Mutations at the interface between a nanobody and ribonuclease VapC

A glutamate on a helix of the target, the bacterial ribonuclease VapC, lay against tyrosine and leucine side chains of the starting nanobody. It offered both hydrogen-bond acceptors and a short hydrocarbon stem for packing. All structures described here were predicted, and statements about binding rest on computed assessments of their interfaces rather than on measurements.

Target sequence: MANTAIHLDTCFLIRALVPGTEQDRRLRQWLREGQPLCMTSIAWTEFLCGPLKPEELVLAEQIVTVRIDYSEQDARRAAEFFNATGRRRGTLADCMIAASARERGAALVTMNVQDFQCFESFGLKLA

Starting nanobody sequence: DVQLVESGGGLVQPGGSLRLSCAASESNFEDYTMAWYRQGPGEQRELVAVIYWIDIAYYADSVKGRFTISRDNAKNMVYLLMSNLRPEDTAVYYCNRYGGEPWGQGTQVTVSS

Predicted structure:
């Protein structure tokens, strides 16, 4: 089993719930291996804001077994990320998601690798 | 290439129980999310219950607490145990992959005194 925690972003989870996608196959493999799957409260909020069918929500709640509260340490790290990468208002949520994963030594799984690459020089792991 | 055969329907009194079965002929059955649907006279087909590939279940509010969906991956079977049946449960019941087509003939459940 992998020792590194996996944090999912919202778009990855949405695609992983669609049967037959690459994200679906990756998710199934992690579940078969007993890998705990995590989401920050920020990413979970974004997921809940989508047009979810009740049956999809039940599945997602059981798949994402660790839902992570946003801490003061996460806030400080996210501000550092935001300030170091241009203070662009549209990126705050990404900074918060990246900071949460970074603070826990987790690997972030995302469909938007380009949006998070700038954080790798600050210690973010991308999977 | 998928064949789905529903069975186990019948006439039952209110408060009674019935167990529906669905035989699937699909390879990789354990990878699919399976569901039961029903269609009453003059009504649209509605979702009743879902059983996911990781053995998690969802139930429509109208049947929650009374119906139980289950699966047997070794036998390629899906089941629906219906308890405390009511006249409004009268319908043709269909089994399918969640979101899938085509449909089988279904099995009739009639709840009347």
């Amino acid at each position: 089993m992998a020792n590194t925690a996996i944090h999912l972003d919202t778009c990855f989870l949405i695609r992983a719930l669609v049967p037959g996608t690459e994200q679906d196959r990756r998710l199934r493999q992690w579940l078969r291996e007993g890998q705990p799957l995590c989401m920050t409260s920020i990413a979970w909020t974004e997921f809940l804001c989508g047009p979810l069918k009740p049956e999809e929500l039940v599945l997602a709640e059981q798949i994402v077994t660790v839902r992570i509260d946003y801490s003061e340490q996460d806030a400080r790290r996210a501000a550092e990320f935001f300030n170091a990468t241009g203070r662009r208002r549209g990126t705050l949520a990404d900074c918060m998601i990246a900071a949460s994963a970074r603070e826990r030594g987790a690997a972030l799984v995302t469909m938007n690798v380009q949006d998070f690459q700038c954080f790798e020089s600050f210690g973010l792991k991308l999977a | 290439d998928v064949q789905l055969v529903e069975s186990g329907g019948g006439l039952v009194q209110p408060g009674g129980s019935l167990r529906l079965s669905c035989a699937a002929s699909e390879s990789n059955f354990e990878d699919y999310t399976m569901a039961w649907y029903r269609q009453g006279p003059g009504e649209q087909r509605e979702l009743v219950a879902v059983i996911y590939w990781i053995d998690i279940a969802y139930y429509a509010d109208s049947v929650k607490g009374r119906f139980t969906i289950s699966r047997d991956n070794a036998k390629n079977m899906v089941y629906l145990l219906m308890s405390n049946l009511r006249p409004e449960d009268t319908a043709v019941y269909y089994c399918n992959r969640y979101g899938g087509e085509p449909w089988g003939q279904g099995t009739q459940v009639t709840v009347s005194s």

Residues were numbered sequentially along each chain, not by an antibody scheme. The glutamate, target E55, packed against binder L47 in the framework and Y98 in CDR3, which also hydrogen-bonded to it. In the binder's CDR2, Y52, I56 and Y58 lined the target helix from P54 to Q62. Binder W53 rested on target R28 and L31 in another helical stretch, where D31 of CDR1 made a backbone hydrogen bond to R28. Each candidate was made from the best design so far and compared with it.

The first candidate carried D31G/Y52F/Y58G/Y98F. Binder D31 had bonded to target R28, Y52 had bonded to the backbone of target E55 and touched L59, Y58 had covered target P54, E55 and V58, and Y98 had held E55. This candidate was predicted to bind far worse, and it could not be placed reliably on the target. It removed hydrogen-bonding hydroxyls and an entire ring together, so no single mutation could be blamed.

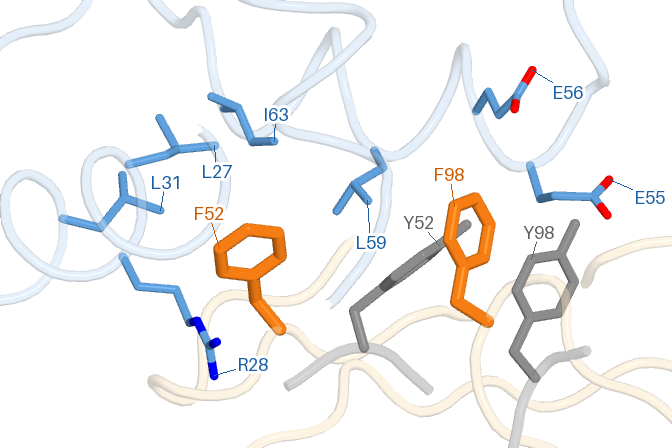
Y52F and Y98F are shown with target L27, R28, L31, E55, E56, L59 and I63, with old side chains in gray, new ones in orange and target residues in blue. In every panel, a dashed line is a polar contact in that particular model; a bond that most other predictions lack is treated as absent in the text.

Y58V replaced only the binder tyrosine that lay across target P54, E55 and V58. Predicted affinity fell steeply, and no dependable binding position emerged. Valine is hydrophobic but short and branched near the backbone, so it probably could not cover the start of the helix as the flat ring had.

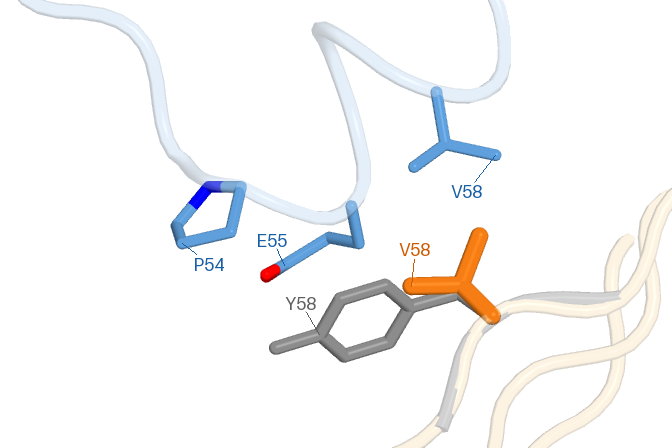
Y58V is shown laid onto the earlier design's pose, with target P54, E55 and V58.

Y58E put an acidic side chain in place of the same ring on target P54, E55 and V58. The modelled interface deteriorated severely, again leaving the nanobody's placement uncertain. Repulsion from target E55 may have contributed, but loss of the ring was the simpler explanation, since neutral valine had fared similarly.

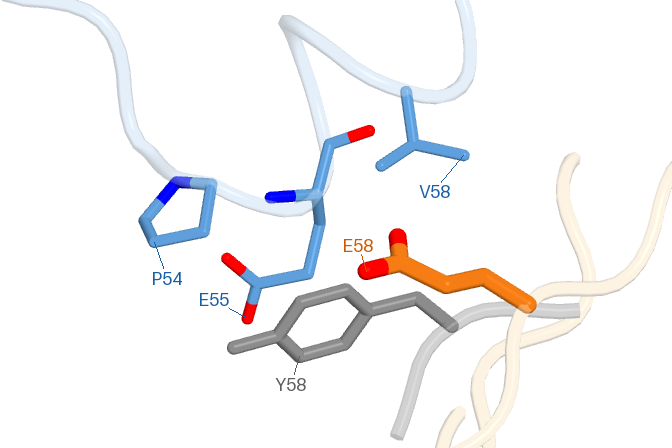
Y58E is shown with target P54, E55 and V58.

I56A shortened a CDR2 side chain that had packed against target L59 and Q62. The candidate was predicted to bind better and became the best design so far. A56 kept only the contact with Q62, and binder Y58 lost its contact with target V58. In exchange, binder Y52 reached target V58, binder I54 reached target Q62, and binder Y98 gained a hydrogen bond to target E56. Less bulk at position 56 may have let the neighbouring residues settle against the helix.

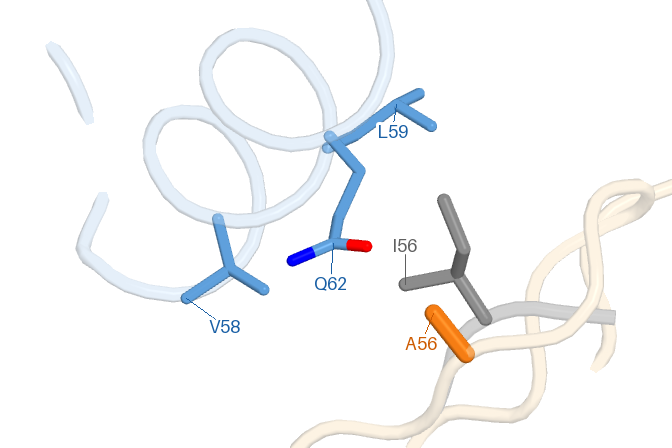
I56A is shown with target V58, L59 and Q62.

With I56A retained, A57K placed a long, positively charged side chain at a CDR2 position that only grazed target V58. Predicted affinity fell, and the mutation was set aside. The lysine was just as marginal to the interface as the alanine. Elsewhere, binder D31 lost a salt bridge with target R28, binder V50 lost its packing against target E55, and binder Y98 lost its bond to target E56. The contacts at position 57 itself did not explain the decline.

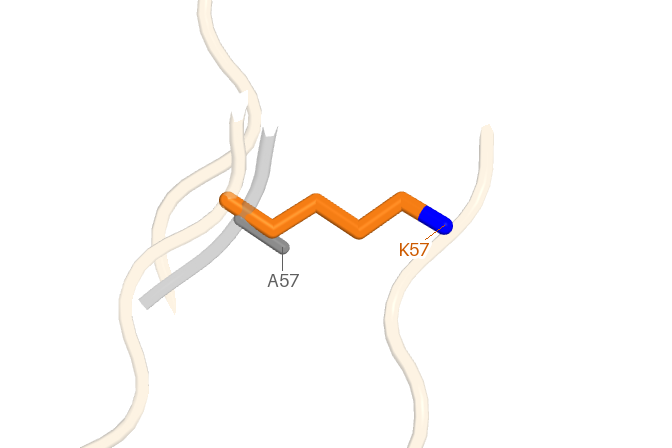
A57K is shown, with no target residue close enough to be drawn.

Y52F removed the hydroxyl from the binder tyrosine that bonded to the backbone of target E55 and packed against V58 and L59. Predicted affinity was essentially unchanged, so the I56A design remained the best so far. F52 made no hydrogen bond but packed against target E55, V58 and L59, suggesting that the ring mattered more than the hydroxyl. The contacts lost with A57K disappeared here too, which made them a doubtful explanation for that earlier decline.

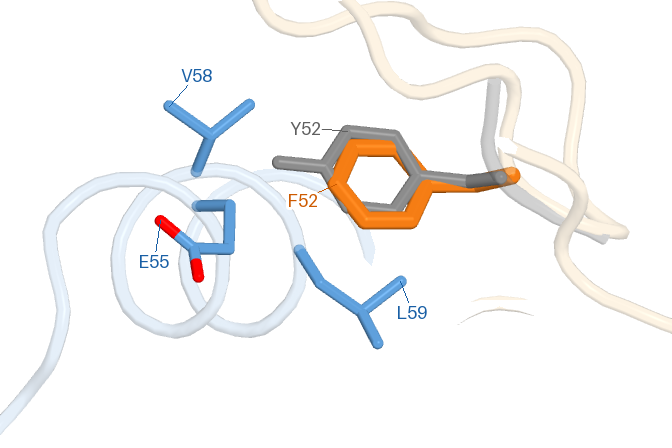
Y52F is shown with target E55, V58 and L59.

The next candidate combined T33S/Y52F/A57K/G99E. Binder T33 in CDR1 and G99 in CDR3 had made no consistent contact with the target, whereas Y52 had engaged target E55, V58 and L59, and A57 had brushed V58. The modelled interface improved, and all four mutations were carried forward with I56A. E99 formed a salt bridge with target K53, in the loop just before the helix, despite lying near the like charges of target E55 and E56. F52 packed against target E55 and L59, S33 and K57 stayed peripheral, and binder W53 gained target L27. Binder D31 lost its salt bridge, and binder Y98 its contacts with target E56. The new charge pair was a plausible source of the gain, as neither Y52F nor A57K had helped alone, but G99E was not separated from T33S or from combined effects.

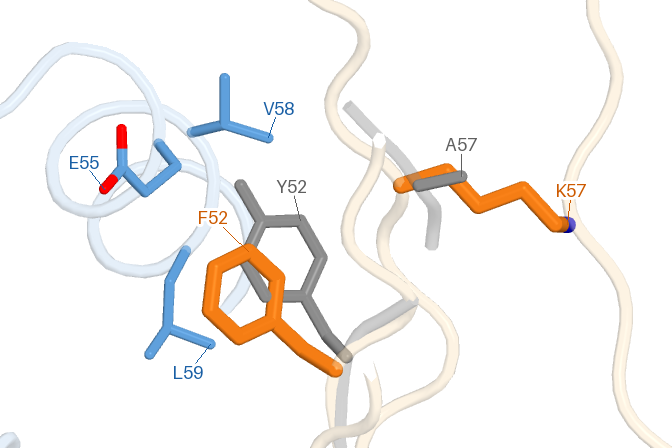
Y52F and A57K are shown with target E55, V58 and L59.

Y32S/S33T/I54G/Y58F changed two CDR1 residues without lasting target contacts, along with I54, which lay against target Q62 and I63, and Y58, which lay against target P54 and E55. The combination was expected to reduce affinity greatly. The nanobody shifted, G54 no longer engaged the target, and S32 only skimmed target R28, although F58 covered target P54, E55 and V58. Binder F52 exchanged target E55 for I63, while binder D31 and K57 gained polar contacts with target R28 and Q62, respectively. Glycine at position 54 may have both removed packing and loosened CDR2, but the other mutations could not be excluded as causes.

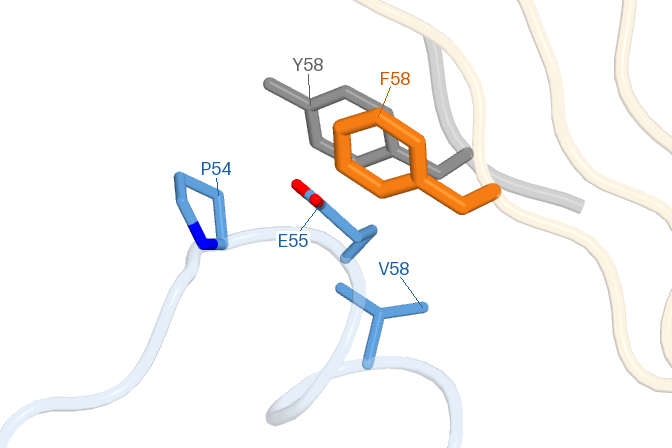
Y58F is shown with target P54, E55 and V58.

K57I exchanged the binder lysine at the fringe of target V58 for a branched hydrophobic residue. The candidate was predicted to bind about as well, and lysine was kept. Isoleucine made the same glancing contact, consistent with a side chain that contributed little direct packing.

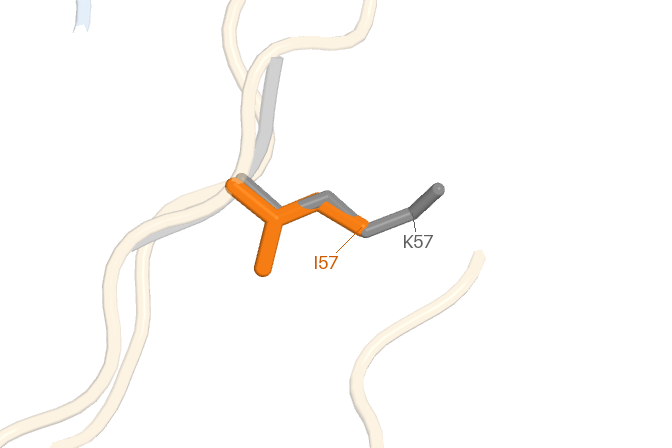
K57I is shown, with no target residue near enough to appear.

F52L substituted an aliphatic side chain for the binder ring that rested on target E55 and L59. A large fall in predicted affinity followed. L52 touched target L59 and I63 but not E55, and the nanobody moved. Binder W53 lost target L27 and binder I54 lost target Q62, while binder K57 gained a backbone bond to Q62 and binder Y58 gained target V58 and L59. Hydrophobicity alone thus appeared insufficient at position 52, where a flat six-membered ring probably helped set the nanobody's position along the helix.

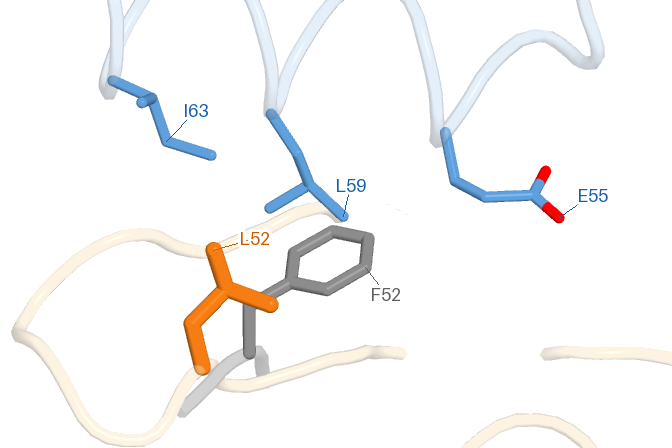
F52L is shown with target E55, L59 and I63.

Y98F took the hydroxyl from the CDR3 tyrosine that both packed against and hydrogen-bonded to target E55. This candidate was predicted to bind worse. F98 preserved the packing but lost the bond, and no other contact changed. Unlike the hydroxyl at binder position 52, this one therefore seemed useful, most likely as a donor to the glutamate's charged carboxylate.

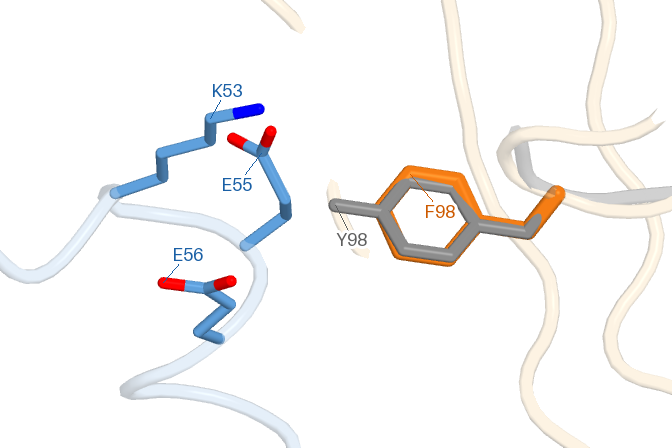
Y98F is shown with target K53, E55 and E56.

F52H/W53Y/Y98H/E99R altered both CDR2 and CDR3. Binder F52 had touched target E55 and L59, W53 had spanned target L27, R28 and L31, Y98 had bonded to target E55, and E99 had paired with target K53. The modelled interface deteriorated sharply. H52 retained only L59 and Y53 only R28, although H98 kept both the bond and the packing with E55. R99 formed salt bridges with target E55 and E56 but sat near the positive charge of K53. These new pairs did not rescue the candidate, possibly because the smaller, more polar rings in CDR2 gave up too much packing, though the individual effects remained unresolved.

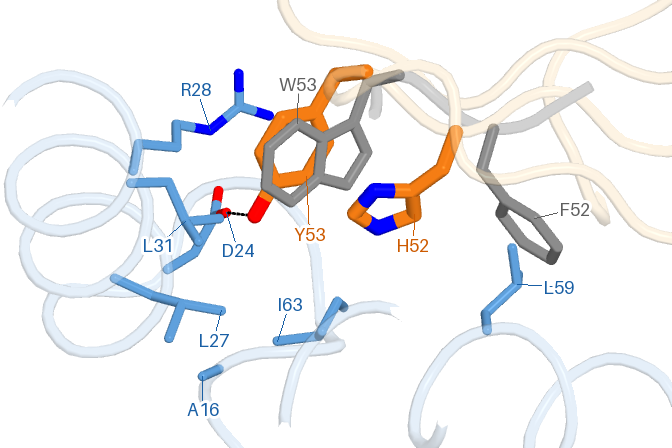
W53Y and F52H are shown with target A16, D24, L27, R28, L31, L59 and I63.

In F52M/I54Y/K57I/E99L, the replaced binder residues were the ring on target E55 and L59, the isoleucine on target Q62 and I63, the lysine near target V58 and the glutamate paired with target K53. The candidate was predicted to bind much worse. In a displaced pose, M52 touched target L59, Y54 met target L31 and I63, I57 made a backbone bond to target Q62, and L99 lay against target P19. Despite further new contacts, the K53 salt bridge was gone, as were the bond from binder Y98 to target E55 and the packing of binder W53 against target L27. The shift resembled that with F52L, so losing the ring may again have contributed.

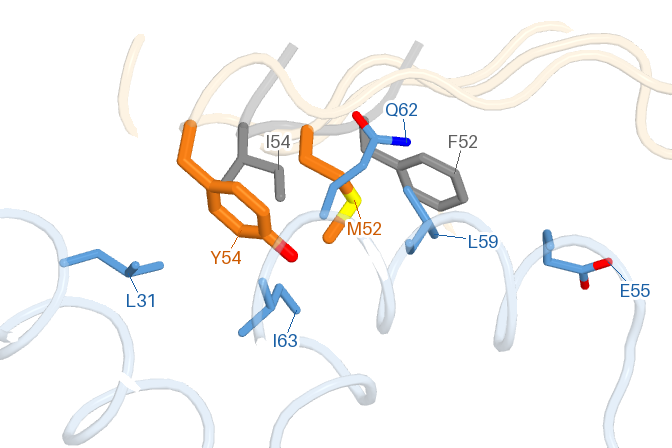
I54Y and F52M are shown with target L31, E55, L59, Q62 and I63.

F52M/A56P/K57L/Y58L was confined to CDR2, where F52 had contacted target E55 and L59, A56 target Q62, K57 the edge of target V58, and Y58 target P54 and E55. Predicted affinity fell by a wide margin, and the complex had no trustworthy arrangement from which to read contacts. Removing both rings was a likely cause, given the single mutations at positions 52 and 58, and proline may also have strained the loop.

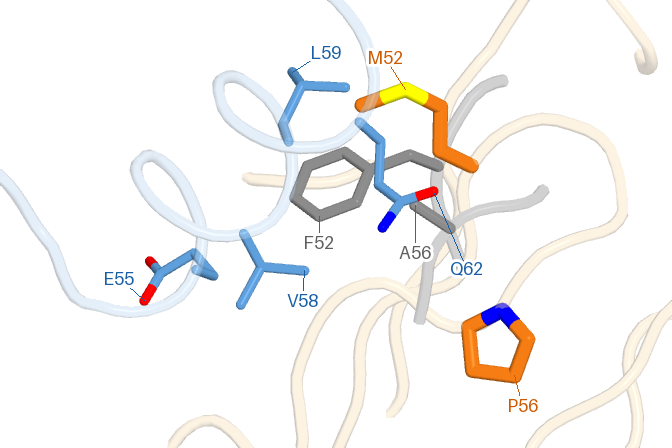
F52M and A56P are shown laid onto the earlier design's pose, with target E55, V58, L59 and Q62.

D31G deleted the side chain of the CDR1 residue whose backbone bonded to target R28. The modelled interface was about as good as before, and the best design so far stood. G31 made the same hydrogen bond, which needs no side chain and probably explained the tolerance.

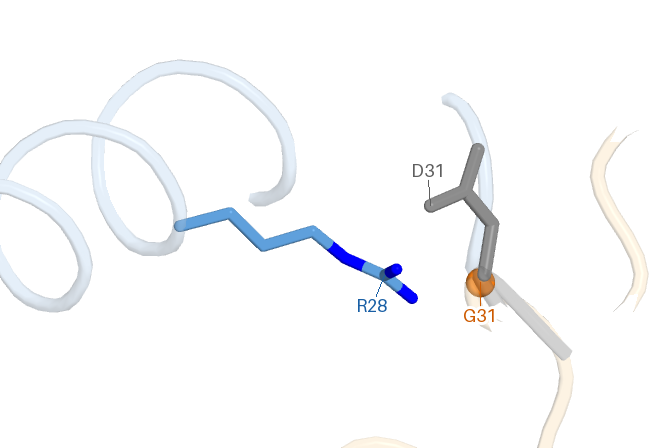
D31G is shown with target R28.

D31S/F52A/A56M/Y58R changed the binder residue bonded to target R28, the ring on target E55 and L59, the alanine beside target Q62 and the ring on target P54 and E55. Together these mutations were expected to reduce affinity severely, and the nanobody could not be positioned with confidence. The loss of both rings was again a plausible reason, perhaps compounded by renewed bulk at position 56.

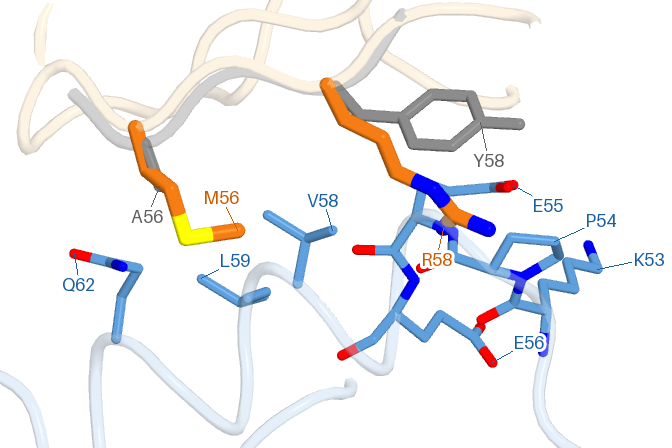
A56M and Y58R are shown laid onto the earlier design's pose, with target K53, P54, E55, E56, V58, L59 and Q62.

The best design overall was the seventh candidate, which carried T33S/Y52F/I56A/A57K/G99E relative to the start. It was predicted to bind far better than the starting nanobody, and its interface was modelled with confidence.

Final nanobody sequence: DVQLVESGGGLVQPGGSLRLSCAASESNFEDYSMAWYRQGPGEQRELVAVIFWIDAKYYADSVKGRFTISRDNAKNMVYLLMSNLRPEDTAVYYCNRYEGEPWGQGTQVTVSS

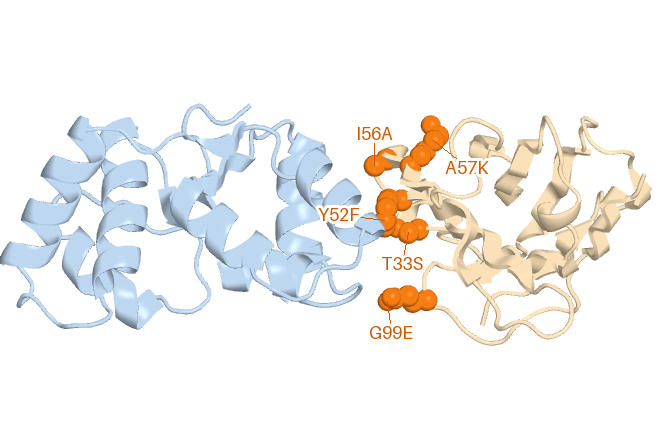
The whole final complex is shown with the target in pale blue, the binder in pale orange and the side chains that differ from the start as orange spheres.

Taken together, the predictions favored aromatic side chains around target E55. Binder position 52 accepted phenylalanine or tyrosine against target E55 and L59, position 58 did best with tyrosine over target P54 and E55, and position 98 benefited from a ring able to hydrogen-bond to E55. Alanine was preferred to isoleucine at position 56, beside target Q62. The best design also had W53 across target L27, R28 and L31, I54 against target Q62 and I63, and E99 opposite target K53, although support for these came only from combined mutations, and binder L47 was never varied. Binder position 31 tolerated glycine, and position 57 accepted isoleucine in place of lysine, though lysine introduced alone had lowered predicted affinity. The predictions argued against removing the hydroxyl of Y98 and, most strongly, against non-aromatic replacements at binder positions 52 and 58, even hydrophobic ones.